A binder for this DUF488 domain-containing protein faced a mixed chemical problem: leucine, proline and tyrosine side chains lay among charged and polar groups. Covering nonpolar surface is generally favorable, but stripping water from a polar group carries a cost unless a new partner replaces it.

Target sequence: MGMRSYPQVYSIGHSNHSEMRFIRLLQLHSIEAVVDVRSRPFSKHAPHFNYEHLKNLENEYNIAYYYLGQQLGGFPDDPDVYSETGKVIYERVCQKQYFVDAVNALLLLPHSRIVIMCSEEDPNACHRAKLIAAYLLRHHGVDTKHILSDGSLHSESERQKGHTLSLFEEYSYGTSRKSGRRE

Starting minibinder, 67 residues: MKKKEFSLTKEEKKLLHKILLRLGDGGMFNIVDIMLSAPGSRYSEEDKAFLRELKEEMYKEYKKKKQ

Here is the predicted structure of the unmutated complex.
Amino acid sequence: MGMRSYPQVYSIGHSNHSEMRFIRLLQLHSIEAVVDVRSRPFSKHAPHFNYEHLKNLENEYNIAYYYLGQQLGGFPDDPDVYSETGKVIYERVCQKQYFVDAVNALLLLPHSRIVIMCSEEDPNACHRAKLIAAYLLRHHGVDTKHILSDGSLHSESERQKGHTLSLFEEYSYGTSRKSGRRE
Amino acid sequence: MKKKEFSLTKEEKKLLHKILLRLGDGGMFNIVDIMLSAPGSRYSEEDKAFLRELKEEMYKEYKKKKQ
Repeated sequence: MGMRSYPQVYSIGHSNHSEMRFIRLLQLHSIEAVVDVRSRPFSKHAPHFNYEHLKNLENEYNIAYYYLGQQLGGFPDDPDVYSETGKVIYERVCQKQYFVDAVNALLLLPHSRIVIMCSEEDPNACHRAKLIAAYLLRHHGVDTKHILSDGSLHSESERQKGHTLSLFEEYSYGTSRKSGRRE
Repeated sequence: MKKKEFSLTKEEKKLLHKILLRLGDGGMFNIVDIMLSAPGSRYSEEDKAFLRELKEEMYKEYKKKKQ
């Protein structure tokens, strides 16, 4: 079966970055397309990240802009994926056809390097890592590269290992010495 | 930023057809327009022709649902 290579997938949080800083972070990693995965593609405090401004990336910087927040957003309009306390249950989102279809569409985009973008600086606090990048790694073998605010990269596989090590260190030092606790 | 040629396989075309029609009108007409015209888009002319036909099919399905 002759499938073309998937894009290299990066992630970024726009945070309070100036437009110029955001563009430099993208250019540092030769990003060809931004895929906006915000459920609401608007920011009151950083309006240069509003949808209508980001559509100009193509004309000004030769970077494509796609909006997939309706399908890949952290706060879906689908009541089936919420707990009774109103929190999103990512395991349920991963099973939804709209999510699965949008991830497949993302992987078929005609670019070598794409970045999924949300607002939060820290990928550990954002659905881009905990939902989308985790799904990409588990189900497609795609290891998302998270662009940090200093321009360095932290891969999703490394992020997951860091979480596992932190959990192990917590149990080794802060919990019972009984070995069967996790079993 | 150097372009490399890509070609959608028969299987990938079937997948795009299925998923884009299912995703419907939620801004997905825009995604196909961007796929066709975006800077650095690497689809062959054959793949672009496929996408143009798919876009027309999506529009017809969208109009049927609205009626």

Every structure and effect described here came from computational prediction, not measurement. Each variant was made by substituting binder residues in the running best.

## Variant 1: G27Y

Gly27, in the binder's second helix, had no steady target contact. Upon G27Y, the complex was predicted to form more readily, and the substitution was kept. The new ring lay against target Tyr67 and Gln70, probably covering surface that glycine could not reach.

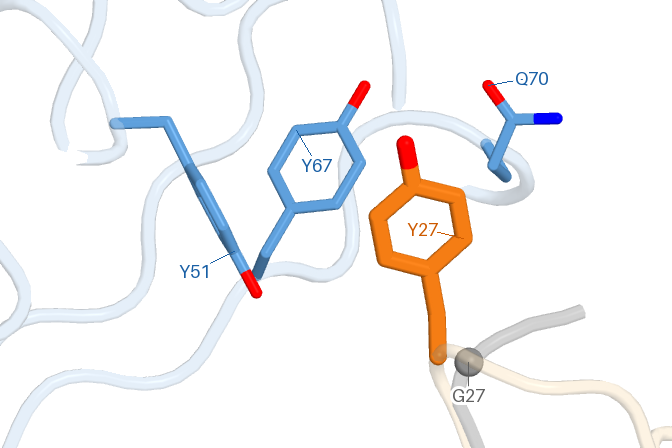
G27Y with target Tyr51, Tyr67 and Gln70, showing the old residue in gray, the new in orange and the target's in blue. Only one of the repeated predictions is pictured each time, with dashes for its possible hydrogen bonds; only those that persist from model to model count as bonds in the text.

## Variant 2: G40R

Binder loop residue Gly40 only grazed target Pro110. Once G40R was introduced, the modelled interaction strengthened, and arginine was carried forward. It merely brushed target Ile31, Glu32, Asn62 and Pro110, while binder Glu12 gained a salt bridge to target Arg4. Attraction to Glu32 may have helped, but the contacts gave no firm explanation.

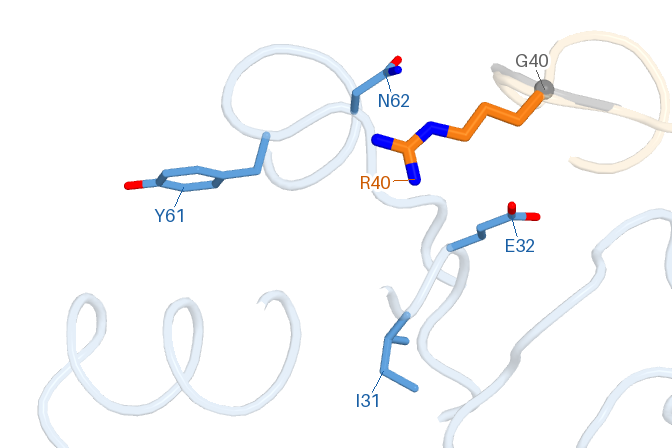
G40R with target Ile31, Glu32, Tyr61 and Asn62.

## Variant 3: E12D/L15H/M28L/S37Q

In the binder's first helix, Glu12 touched target Arg4 and Leu108, and Leu15 touched target Asn104 and Leu108. Binder Met28 and Ser37 made only glancing contacts. The variant's predicted affinity sank far below the running best. No reliable pose emerged, so the cause remained unclear.

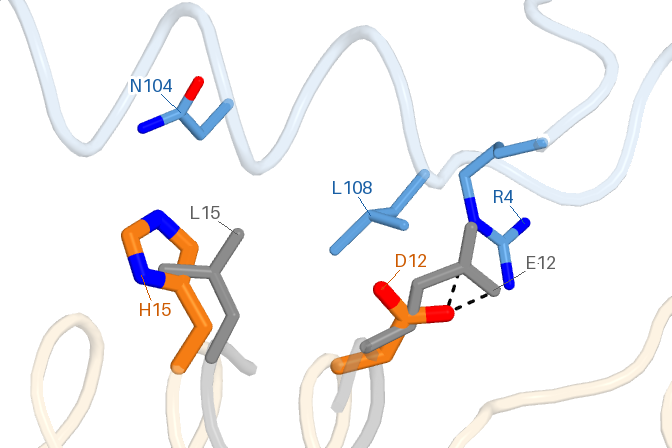
E12D and L15H with target Arg4, Asn104 and Leu108.

## Variant 4: E12T/I19H/Y27H/Y43W

Binder Glu12 paired with target Arg4, Ile19 covered target Asp101, Asn104 and Ala105, and Tyr27 met target Tyr51, Tyr67 and Gln70. Binder Tyr43 hydrogen-bonded to the target's Leu108 backbone. The computed outcome against the running best was a large loss. Although the new His19 bonded to target Asp101, the salt bridge, the backbone bond and the contacts with both target tyrosines vanished, any of which could have mattered.

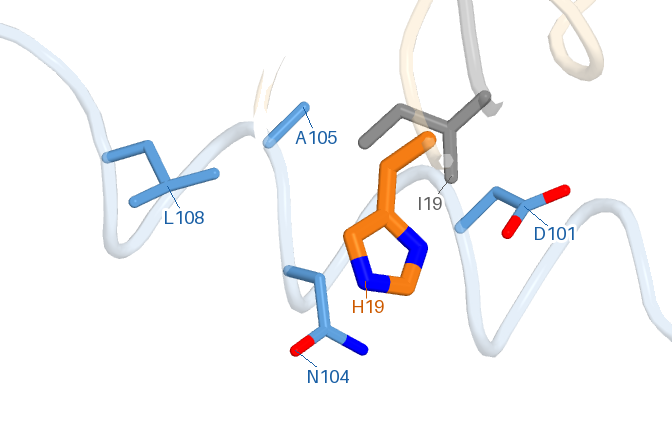
I19H with target Asp101, Asn104, Ala105 and Leu108.

## Variant 5: L23Q

Leu23, between the binder's helices, rested on target Gln71, Tyr98 and Asp101. Set against the running best, L23Q was a far weaker predicted binder. Glutamine hydrogen-bonded to Asp101, which in this background apparently did not repay the lost packing.

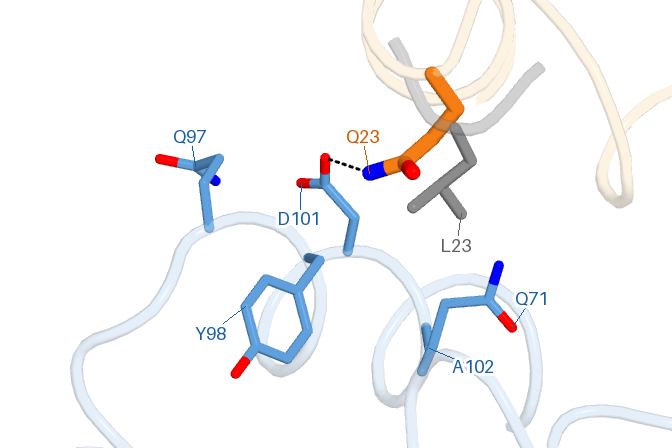
L23Q with target Gln71, Gln97, Tyr98, Asp101 and Ala102.

## Variant 6: L23Q/G26E/I34T/R40K

Binder Leu23 had those same contacts, Gly26 had no steady partner, Ile34 leaned on target Tyr66, and Arg40 skimmed the surface. When all four were substituted, the modelled complex was tighter, giving a new running best.

Binder Thr34 touched target Ala64 and Tyr66, Glu26 approached target Tyr51 and Lys55, and Gln23 and Lys40 made little contact. Binder Lys18 gained a salt bridge to target Asp101. Since L23Q alone had fared badly, its companions presumably offset or altered its effect.

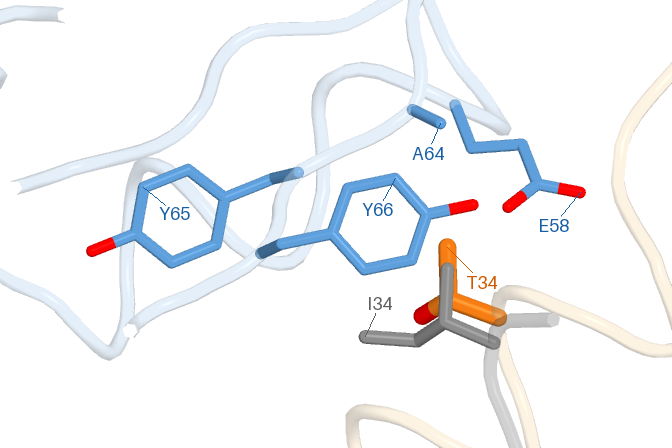
I34T with target Glu58, Ala64, Tyr65 and Tyr66.

## Variant 7: E26L

Binder Glu26 lightly touched target Tyr51 and Lys55. Upon E26L, the complex was predicted to form much less readily. Leucine found no steady partner, and binder Arg42 lost contact with target His111. Glutamate's attraction to Lys55 may have mattered even without close packing.

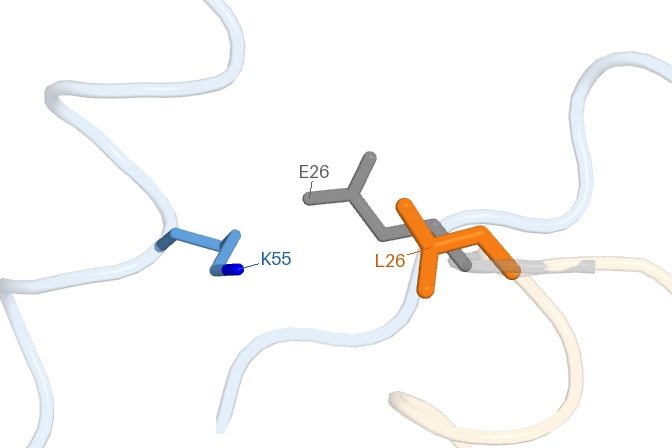
E26L with target Lys55.

## Variant 8: E12R/D25N/A38M

Binder Glu12 paired with target Arg4, Asp25 bonded to target Gln70, and loop residue Ala38 grazed target Glu58, Tyr66, Pro110 and His111. Once these substitutions were introduced, the computed interaction weakened sharply. Asn25 kept its bond and Met38 added packing, but Arg12 could not pair with another arginine. That charge reversal was a plausible cause, though not isolated.

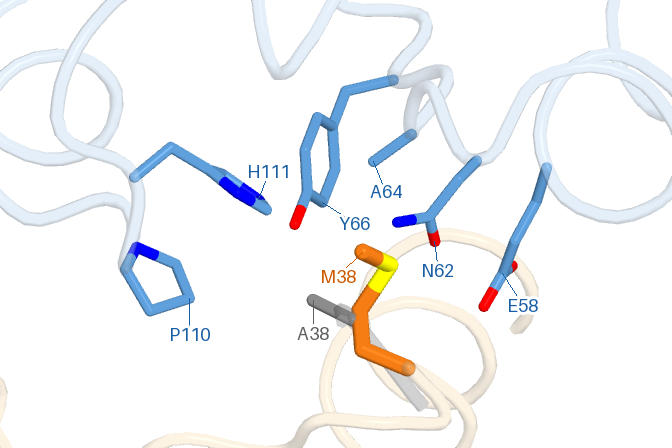
A38M with target Glu58, Asn62, Ala64, Tyr66, Pro110 and His111.

## Variant 9: F6L/N30Q/M35I/S37G

Binder Phe6 and Met35 lay against target Arg4 and Tyr66, respectively, while binder Asn30 and Ser37 hydrogen-bonded to target Tyr51 and Glu58. Predicted affinity fell far below the running best. Leu6 moved to target Pro110, Gly37 lost the Glu58 bond, and binder Glu12 and Lys18 lost their salt bridges. New bridges elsewhere apparently did not compensate.

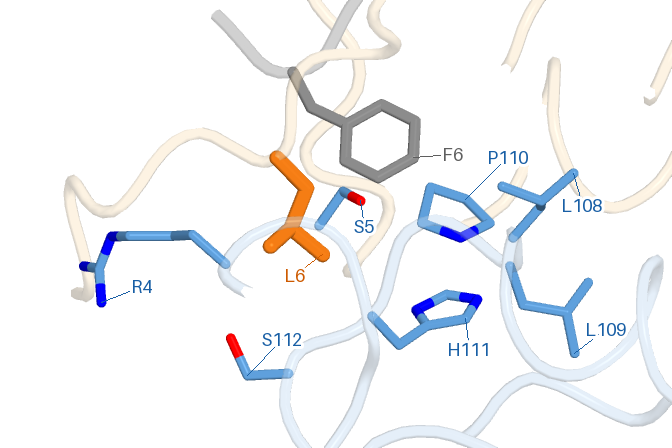
F6L with target Arg4, Ser5 and Leu108 through Ser112.

## Variant 10: S7N/E12I/Y27V

Binder Ser7 brushed target Arg4, Glu12 paired with it, and Tyr27 covered target Tyr51, Tyr67 and Gln70. Compared with the running best, the predicted result was a heavy loss. The binder could not be placed with confidence, perhaps because both a charge pair and an aromatic contact had been removed.

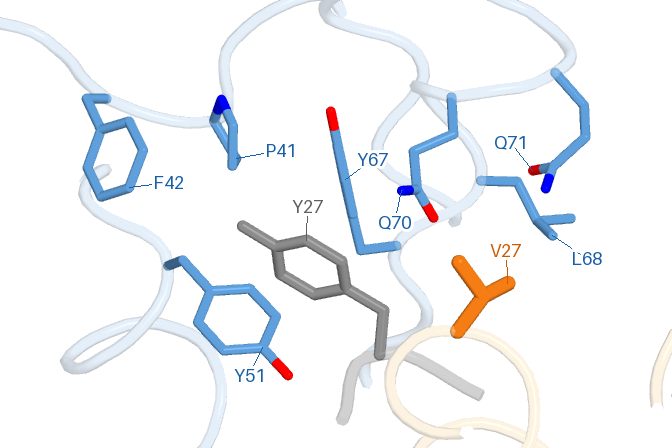
Y27V, laid onto the earlier design's pose, with target residues including Tyr51, Tyr67 and Gln70.

## Variant 11: A38E

Binder Ala38 sat near target Glu58, Tyr66, Pro110 and His111. A38E was predicted to bind far more weakly than the running best. The glutamate touched His111 but brought its negative charge close to Glu58, making repulsion the likely reason.

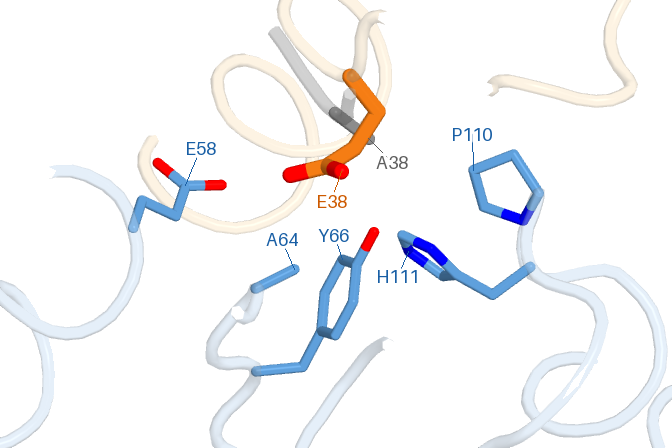
A38E with target Glu58, Ala64, Tyr66, Pro110 and His111.

## Variant 12: L8V/Q23S/I31R/P39Y

Binder Leu8 touched target Leu108, Gln23 grazed target Gln71, Ile31 covered target Tyr66 and Leu68, and Pro39 met target Glu58 and Asn62. With all four replaced, the modelled complex was much weaker and had no dependable pose. Placing arginine's charge on a largely nonpolar patch was one possible cause.

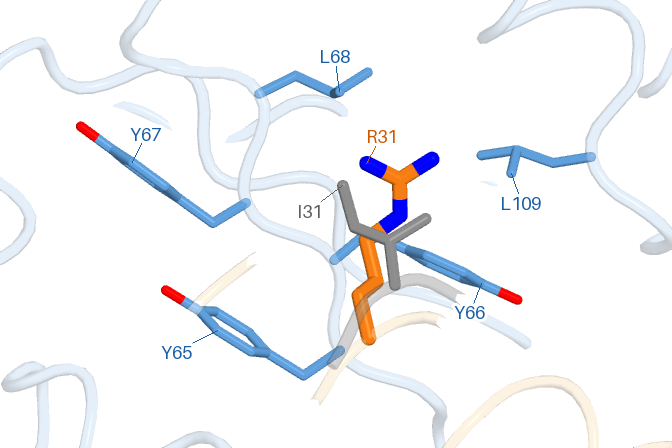
I31R with target Tyr65, Tyr66, Tyr67, Leu68 and Leu109.

## Variant 13: L16M/E26N/S37E/S41A

Binder Leu16 touched target Leu108, Glu26 lay near target Lys55, Ser37 bonded to target Glu58, and Ser41 brushed target Pro110. Upon substitution, the complex was predicted to form far less readily. The pose shifted, with Met16 and Ala41 against the target but Asn26 and Glu37 lacking steady partners. Removing an acid near Lys55 and adding one near Glu58 may both have hurt.

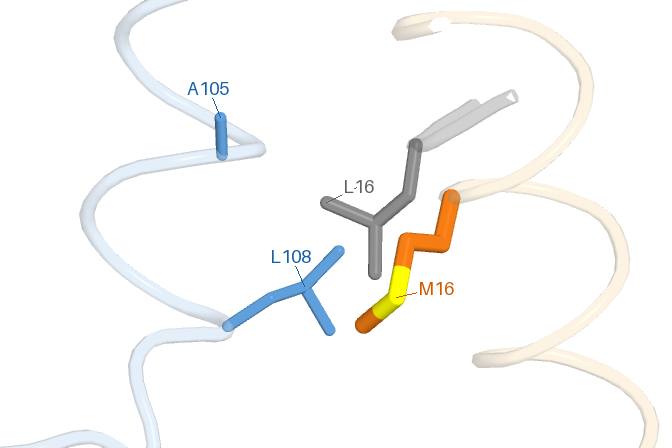
L16M with target Ala105 and Leu108.

## Variant 14: Y27G

Binder Tyr27 rested on target Tyr51, Tyr67 and Gln70. Once glycine was restored, the predicted interaction weakened. Those contacts disappeared and the binder shifted, suggesting that the ring helped to seat it.

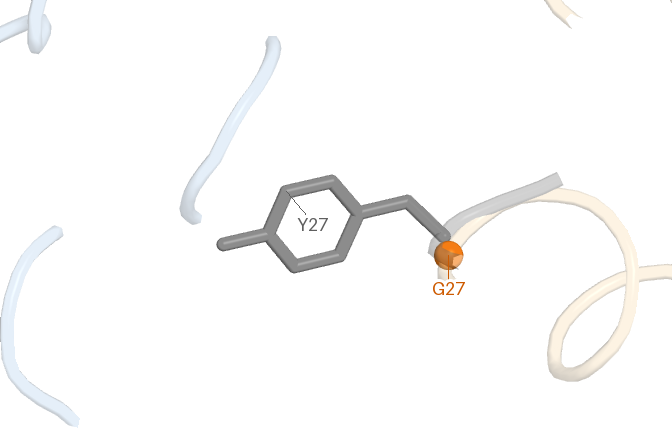
Y27G, with the old binder laid onto the new pose and no target residue close enough to draw.

## Variant 15: Y27E

The same binder tyrosine, with the same three partners, was changed to glutamate. Expected affinity dropped far below the running best. Glu27 touched target Tyr67 and Leu68 and bonded to the target's Gln70 backbone, but missed Tyr51, and binder Asp25 lost its bond to Gln70. Partly burying a charge probably cost more than leaving the site empty.

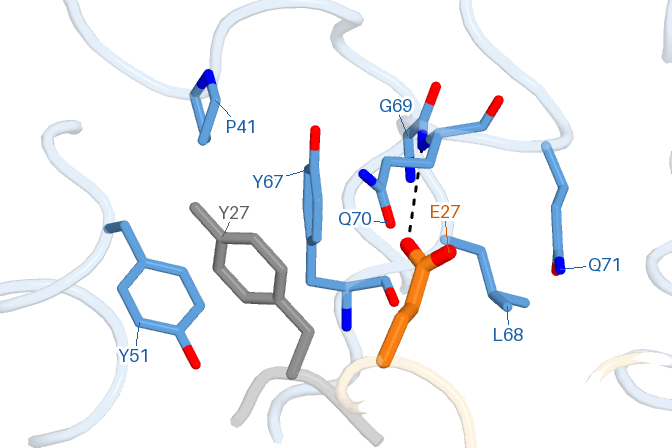
Y27E with target residues including Tyr51, Tyr67, Leu68 and Gln70.

## Variant 16: E12D/L15E/Y27F/Y43F

Binder Glu12 paired with target Arg4, Leu15 touched target Asp101 and Asn104, Tyr27 filled its aromatic site, and Tyr43 bonded to the target's Leu108 backbone. The computed outcome against the running best was a loss. In a shifted pose, Asp12 lacked the salt bridge, Glu15 approached the like-charged Asp101, Phe27 missed target Tyr51, and Phe43 had no hydroxyl to donate. Each may have contributed.

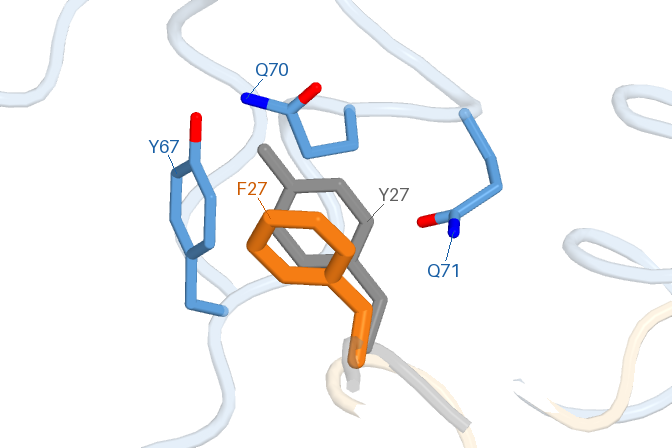
Y27F, with the old binder laid onto the new pose, beside target Tyr67, Gln70 and Gln71.

## Variant 17: G24D/N30H/A38S

Binder loop residue Gly24 had no steady contact, Asn30 bonded to target Tyr51, and Ala38 lay near target Glu58. Set against the running best, this variant was a stronger predicted binder and was kept. Asp24 hydrogen-bonded to target Gln70, His30 touched target Lys55 and bonded to the target's Tyr65 backbone, and Ser38 bonded to Glu58. These polar matches probably helped, though none was tested alone.

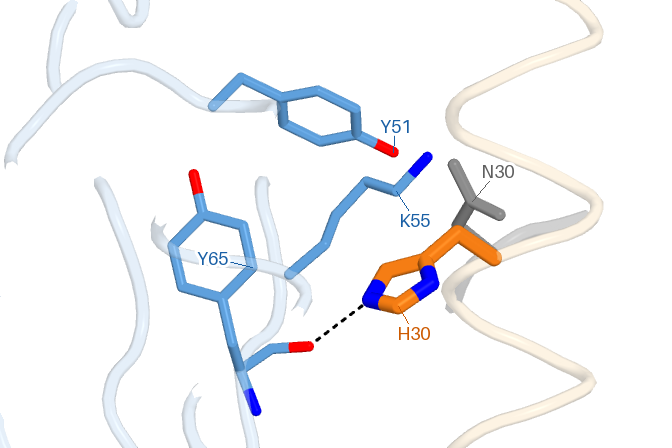
N30H with target Tyr51, Lys55 and Tyr65.

## What the predictions favored

Variant 17 was the overall best, with a confidently modelled interface and far better predicted binding than the start. It carried L23Q/G24D/G26E/G27Y/N30H/I34T/A38S/G40K.

Final sequence: MKKKEFSLTKEEKKLLHKILLRQDDEYMFHIVDTMLSSPKSRYSEEDKAFLRELKEEMYKEYKKKKQ

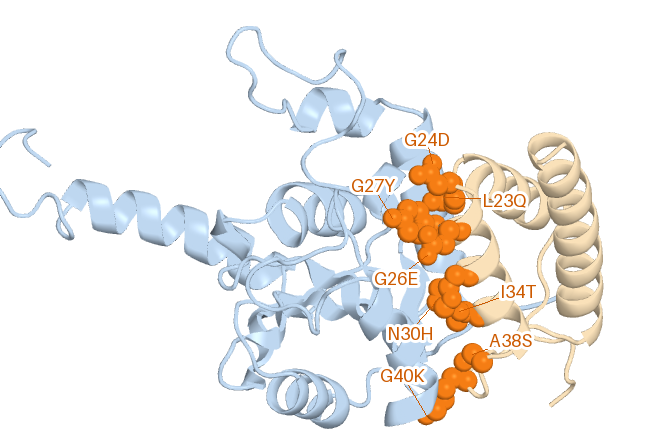
The final complex, with the target pale blue, the binder pale orange and side chains that differ from the start as orange spheres.

The clearest preferences came from single substitutions. The predictions favored tyrosine at binder position 27, against target Tyr51, Tyr67 and Gln70, and glutamate over leucine at 26, near target Lys55. At 40, near target Glu32, arginine outranked glycine, and the final lysine retained that charge.

The rest was inferred from combined substitutions and modelled contacts. Nonpolar binder residues covered target Leu108 from positions 8 and 16, Ala102 and Ala105 from 19, and Tyr66 from 31. Around them, binder Glu12 paired with target Arg4, binder Lys18 and Arg22 with target Asp101, and binder Arg42 with target Glu32. Hydrogen-bonding side chains suited binder positions 24, 30, 38 and 43.

The predictions disfavored an acid at 27 or 38, removal of the ring at 27, and L23Q on its own. Less certainly, they argued against replacing binder Glu12 or placing a charge at 15 or 31.